# Substitutions in an antibody Fv against a PPOX class enzyme

The target is a PPOX class F420-dependent enzyme from the Terrabacteria group, or possibly one domain of it. The antibody's site is made mostly of loops, with helices and strands contributing, and mixes hydrophobic and charged side chains. The effects described here come from computed structures and are plausible predictions, untested by experiment.

Target sequence: MTESTGLRLPPTAVDLIEGGPLGHVVTLNEDGSPHVTCVWVGIDDGDIFFASMFNYRKTKNLMRDARVALSVESLQFHGSGLRQYLTVTGRGEVVKGGAFDLIRKLANIYIAPGAEIPPAELKVHPGYVTRIHVEEIGGVGPWAGDPPKLPSK

Starting Fv: VH: QVQLQQSGPELVRPGVSVKISCKGSGYDFDEHLMHWVKQSHAKSLEWIGVFLVFDDKANYNQKFKGRATMTVDKSSSTAYMELARLTSEDSAIYYCARPEHLDYGPSGLAYWGQGTSVTVSS VL: DIVLTQSPASLAVSLGQRATISCRASESLLKNRFNYLNWFQQKPGQPPKLLISAASNLYSGVPARFIGSGSGTDFSLNIHPVEEDDTAMYFCQQDKEKPWTFGGGTKLEIK

Antibody residues carry a VH or VL label and are numbered sequentially along each chain. Each round was compared with the parent, the best design up to that point.

## CDR-H2, CDR-L1 and the base of CDR-H3

Round 1 combined VH F54K with VL R33M, and predicted affinity fell sharply. VH F54 had rested against target L122, V124 and H125. The lysine kept H125 and reached P126, but left both aliphatic residues and brought a positive charge near target K96. VL M33 held target I111 but lost A112. Poorer hydrophobic packing and charge repulsion were plausible causes, although the methionine could have contributed.

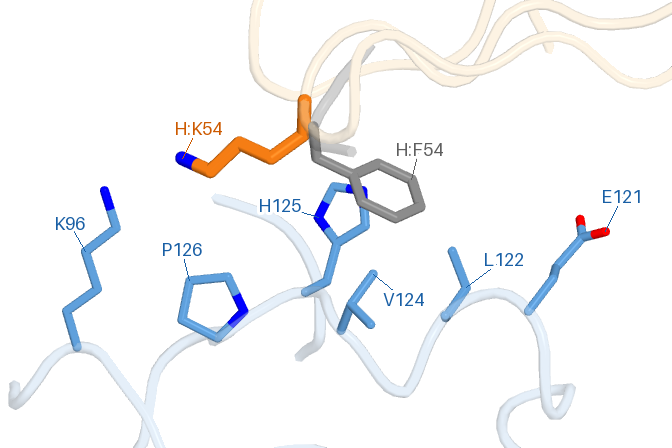
VH F54K among target K96, L122, V124, H125 and P126, with the old side chain gray, the new one orange and the target's residues blue. Here and below, any dashes link polar atoms that lie close in one sampled model; the discussion ignores those that don't recur across predictions.

In round 2, VH E100L and VL N32R brought a large fall in predicted affinity, with no reliable binding pose. VH E100 had only grazed target Y56, whereas VL N32 had fitted against target A115, E116 and I117 and hydrogen-bonded to the E116 backbone. A long arginine may have suited that spot poorly, but the cause remained uncertain, and the starting design stayed the parent.

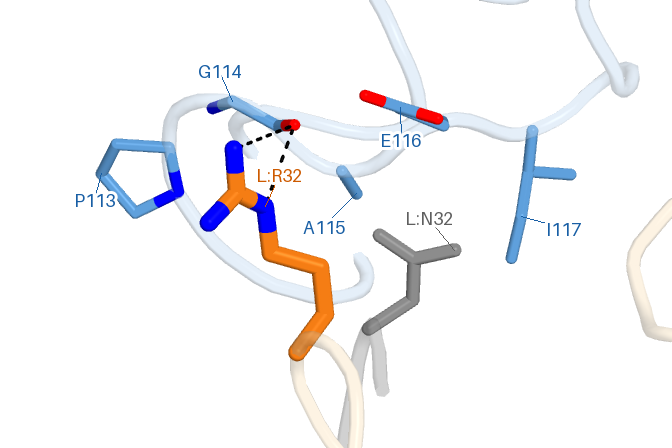
VL N32R beside target A115, E116 and I117.

## CDR-H3 and CDR-H1

Round 3 introduced VH E31D and VH Y104F. Predicted affinity rose. VH Y104 had touched target V39 and W40 and hydrogen-bonded to the W40 backbone. Phenylalanine gave up that bond and V39, but lay against target W40, S52, Y56 and I103. Without a hydroxyl to satisfy, the ring may have settled better among these largely nonpolar neighbors.

The shorter VH D31 kept its contact and backbone hydrogen bond with target H125, while losing a salt bridge to K96 and its packing and hydrogen bond with Y128. The pair thus improved the design despite giving up polar interactions, though neither substitution was tested alone. Both were carried forward.

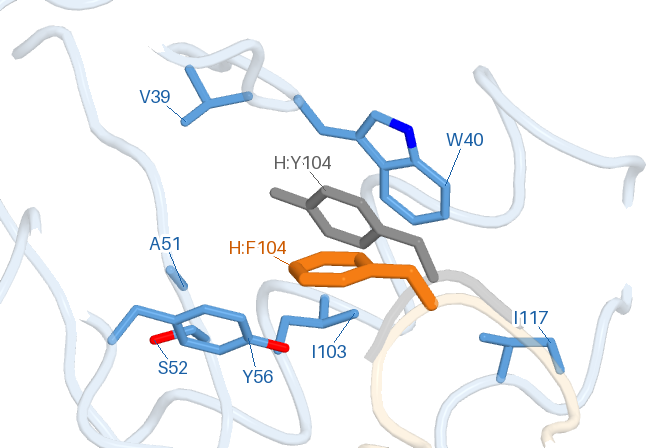
VH Y104F with target V39, W40, S52, Y56 and I103.

With VH L33F and VH L102Y in round 4, predicted affinity rose relative to the new parent. VH L33 had scarcely reached target E121, but phenylalanine packed against both E121 and L122. VH Y102 exchanged the leucine's contact with target P119 for contacts with target F54 and L122. Nearby, VH D103 gained target P118, while VH D31 and VH H101 each lost a hydrogen bond. The larger rings probably covered the hydrophobic surface around L122 more fully. This variant became the parent.

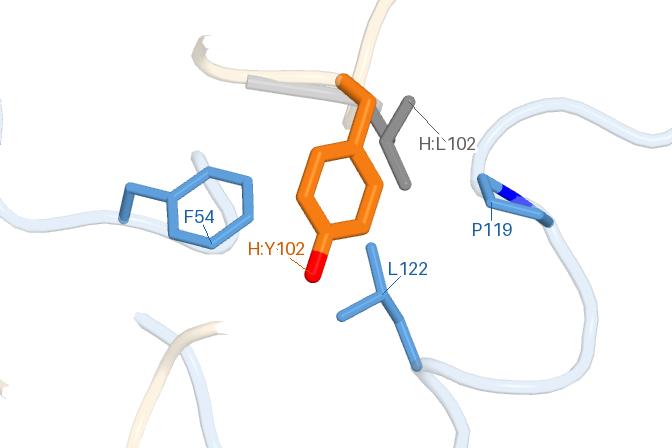
VH L102Y near target F54, P119 and L122.

Round 5 paired VH D103L with VH F104W, and predicted affinity dropped steeply, leaving no trustworthy pose. VH D103 had hydrogen-bonded to the target M53 backbone and to Y56, bonds that a leucine side chain cannot make. Tryptophan might also have been too bulky for the space VH F104 occupied between target W40, S52 and I103. Either could have accounted for the loss.

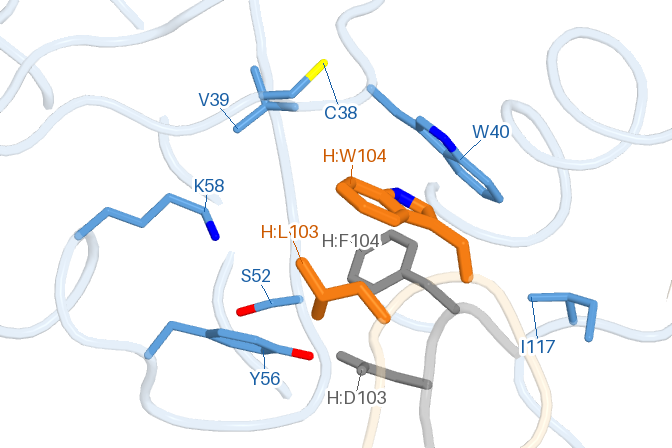
VH D103L and VH F104W, laid onto the parent's pose, with target W40, S52, Y56 and K58.

VH H101Y and VH D103K followed in round 6. Predicted affinity fell far below the parent's, and the Fv could not be placed with confidence. VH H101 had lain against target F54 and Y56, where tyrosine would need more room. Lysine at VH 103 replaced a short hydrogen-bond acceptor with a long, positively charged donor. Together with round 5, this suggested that the aspartate anchored the loop, although it was never changed alone.

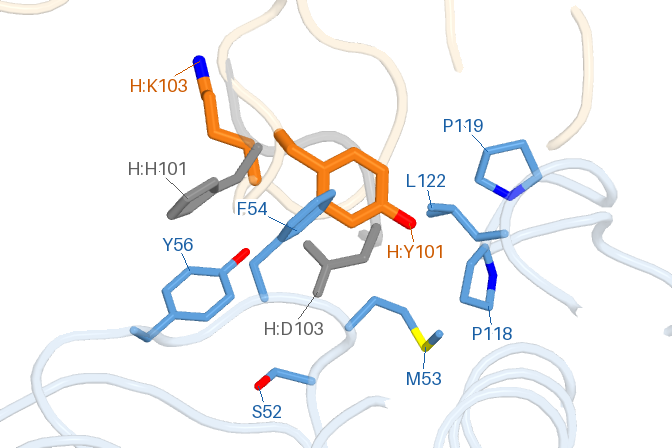
VH H101Y and VH D103K, laid onto the parent's pose, with target M53, F54, Y56 and P118.

## CDR-L1 and the heavy-chain loops

Round 7 tested VH H32F with VL R33I, and predicted affinity held steady. Phenylalanine met target F54 as histidine had. Isoleucine stayed on target I111 but lost the arginine's A112 contact and its hydrogen bond to the I111 backbone. VL N32 also lost target I117 and its bond to the E116 backbone. These interactions were apparently dispensable here, unless the new side chains compensated for them. The parent was retained.

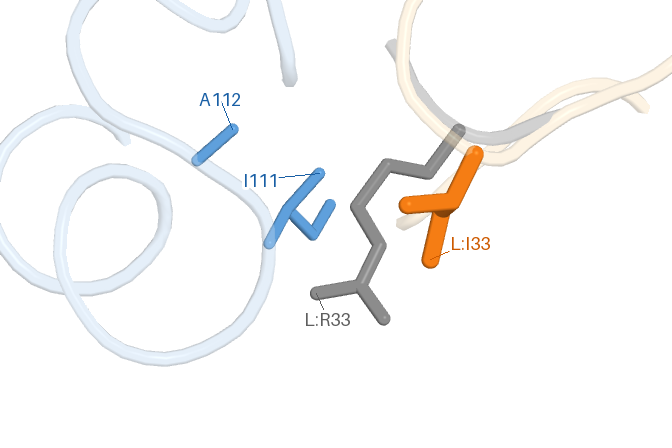
VL R33I next to target I111 and A112.

Predicted affinity fell heavily in round 8, which combined VH Y102F and VL F34Q. VH F102 kept target F54 but no longer reached L122, and the polar VL Q34 lost the packing that phenylalanine had provided against target I111. Neighboring contacts shifted too, with VH D103 leaving target F54 and P118. Reduced hydrophobic contact in both chains offered a likely explanation, so the loss could not be assigned to the missing hydroxyl alone.

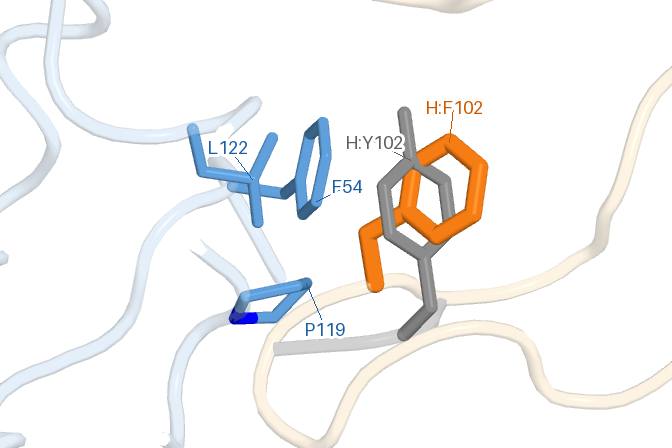
VH Y102F with target F54, P119 and L122.

Round 9 made the substitutions VH D30Y and VL Y36F, which lowered predicted affinity. VH 30 only brushed target H125 with either side chain. VL 36 lost its marginal contact with target I117, and VL N32 lost I117 and its hydrogen bond to the E116 backbone. The tyrosine may have supported CDR-L1, but the same VL N32 losses had been tolerated in round 7, so the contacts did not fully explain the fall.

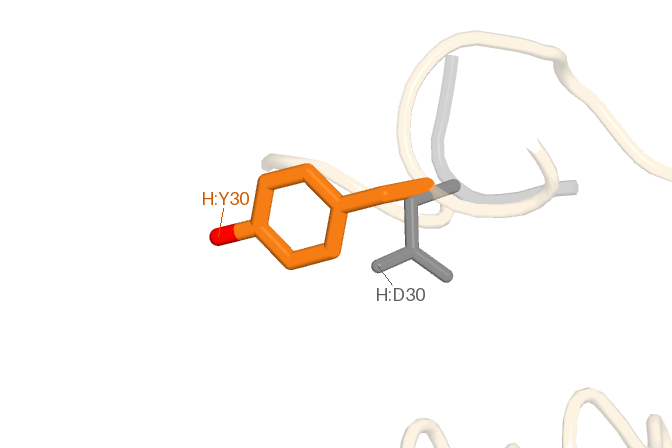
VH D30Y, with no target residue close enough to be drawn.

VH D28N and VH D31S, in round 10, left predicted affinity essentially unchanged. In this parent, VH D28 only skimmed target N55, and the asparagine made no lasting contact. VH S31 kept faint contacts with target F54 and H125 and lost one with Y128. Both acids seemed by then to be peripheral, so removing their charges mattered little. Neither substitution was kept.

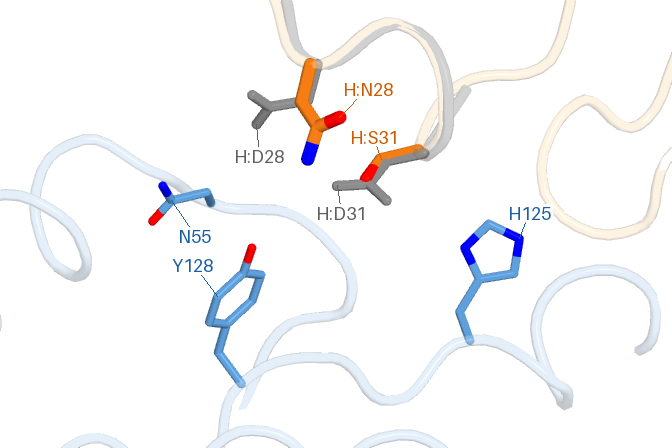
VH D28N and VH D31S near target N55, H125 and Y128.

## Around target E121 and I111

Round 11 reversed an earlier substitution with VH F33L and added VH F54Y. Predicted affinity stayed level, and the parent stood. Leucine lost the contacts with target E121 and L122, while VH Y54 preserved the packing on target V124, H125 and P126, and VH Y102 gained P119. Either ring seemed to suit VH 54. The result also hinted that VH Y102 had mattered more than VH F33 in round 4, although compensation by VH Y54 remained possible.

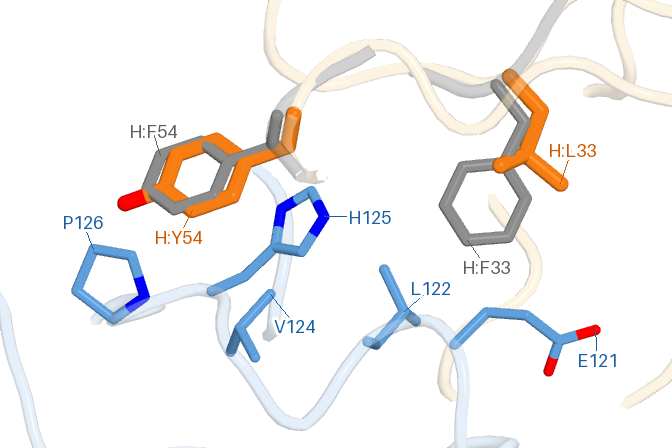
VH F33L and VH F54Y with target E121, L122, V124, H125 and P126.

A large fall in predicted affinity accompanied VH L52V and VL R33Y in round 12. The shorter valine no longer reached target E121, and VH Y102 lost target F54. VL Y33 still touched target I111 and A112, without the hydrogen bond to the I111 backbone. Since round 7 had tolerated losing that bond, the likelier causes were a gap at VH 52 or the bulk of the new ring.

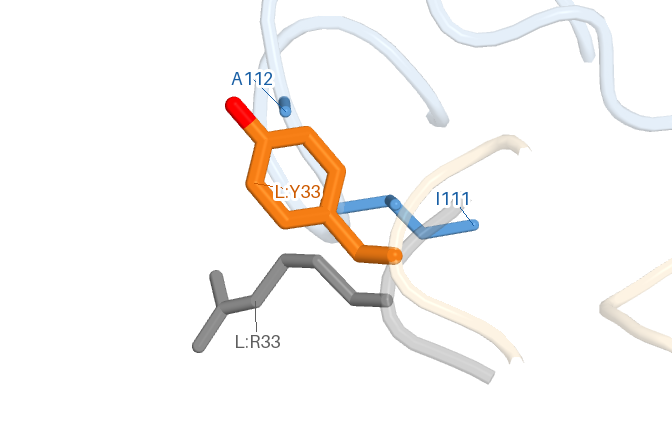
VL R33Y against target I111 and A112.

Round 13 brought together VH L52A and VL F34R, and predicted affinity declined steeply. Alanine lost target E121, as valine had, and arginine lost target I111, as glutamine had in round 8. Both positions had now been changed twice with heavy losses. That pattern suggested a need for leucine's reach at VH 52 and a hydrophobic side chain at VL 34, without separating their contributions.

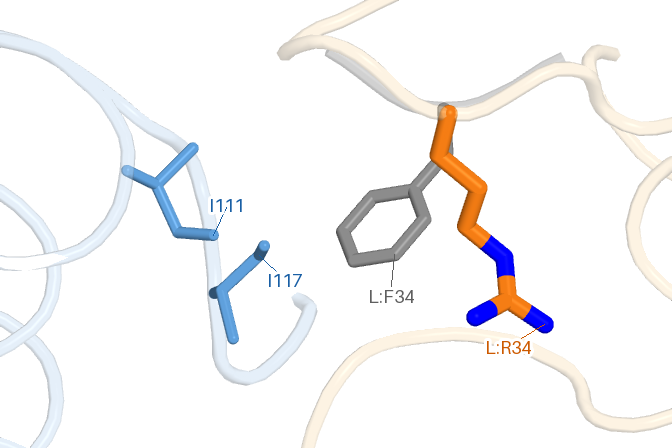
VL F34R near target I111 and I117.

In round 14, VH F33N and VL N32S sent predicted affinity sharply down, and no dependable pose emerged. Asparagine put a polar group where VH F33 had covered target L122. Serine shortened the VL side chain that had fitted against target A115 and I117. Both replacements of VL N32 had coincided with an uncertain pose, which suggested that its size and shape mattered, though their partner substitutions could have been responsible.

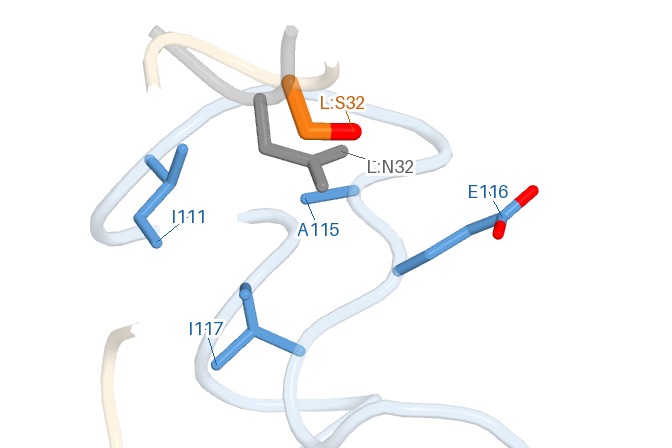
VL N32S beside target A115, E116 and I117.

## The interface as a whole

The best design was the round 4 variant, carrying VH E31D, L33F, L102Y and Y104F. Its predicted affinity exceeded that of the starting Fv, and its interface was modelled with confidence.

Final Fv: VH: QVQLQQSGPELVRPGVSVKISCKGSGYDFDDHFMHWVKQSHAKSLEWIGVFLVFDDKANYNQKFKGRATMTVDKSSSTAYMELARLTSEDSAIYYCARPEHYDFGPSGLAYWGQGTSVTVSS VL: DIVLTQSPASLAVSLGQRATISCRASESLLKNRFNYLNWFQQKPGQPPKLLISAASNLYSGVPARFIGSGSGTDFSLNIHPVEEDDTAMYFCQQDKEKPWTFGGGTKLEIK

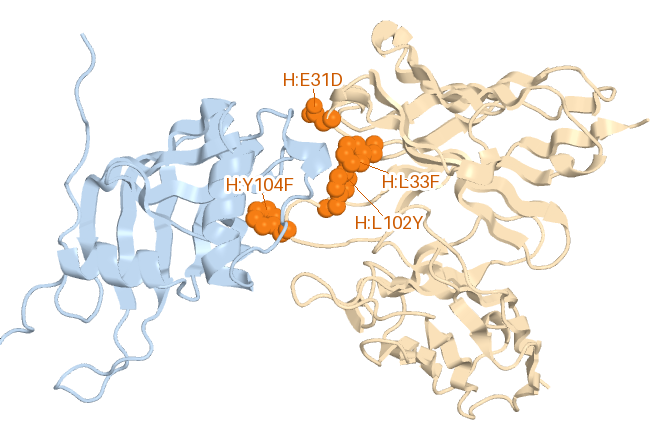
The whole final complex, with the target pale blue, the Fv pale orange and the side chains that differ from the start as orange spheres.

Because substitutions came in pairs, the preferences at individual positions remained inferences. The predictions favored a CDR-H3 with tyrosine at VH 102 against target F54 and L122, aspartate at VH 103 bonding to target M53 and Y56, and phenylalanine at VH 104 against target W40 and I103. Around it, they favored an aromatic ring at VH 54 over target V124 to P126, leucine at VH 52, and phenylalanine or leucine at VH 33.

In the light chain, they favored asparagine at VL 32 and phenylalanine at VL 34 against target I111. Salt bridges from VL K31 to target E116 and VL K98 to target E121 were present but never tested. VH 28, 31 and 32 and VL 33 tolerated some change.

The predictions argued against replacing VH D103, enlarging VH 104 to tryptophan, shortening VH 52, placing a positive charge near target K96, or offering polar side chains in place of the rings at VH 33 and VL 34.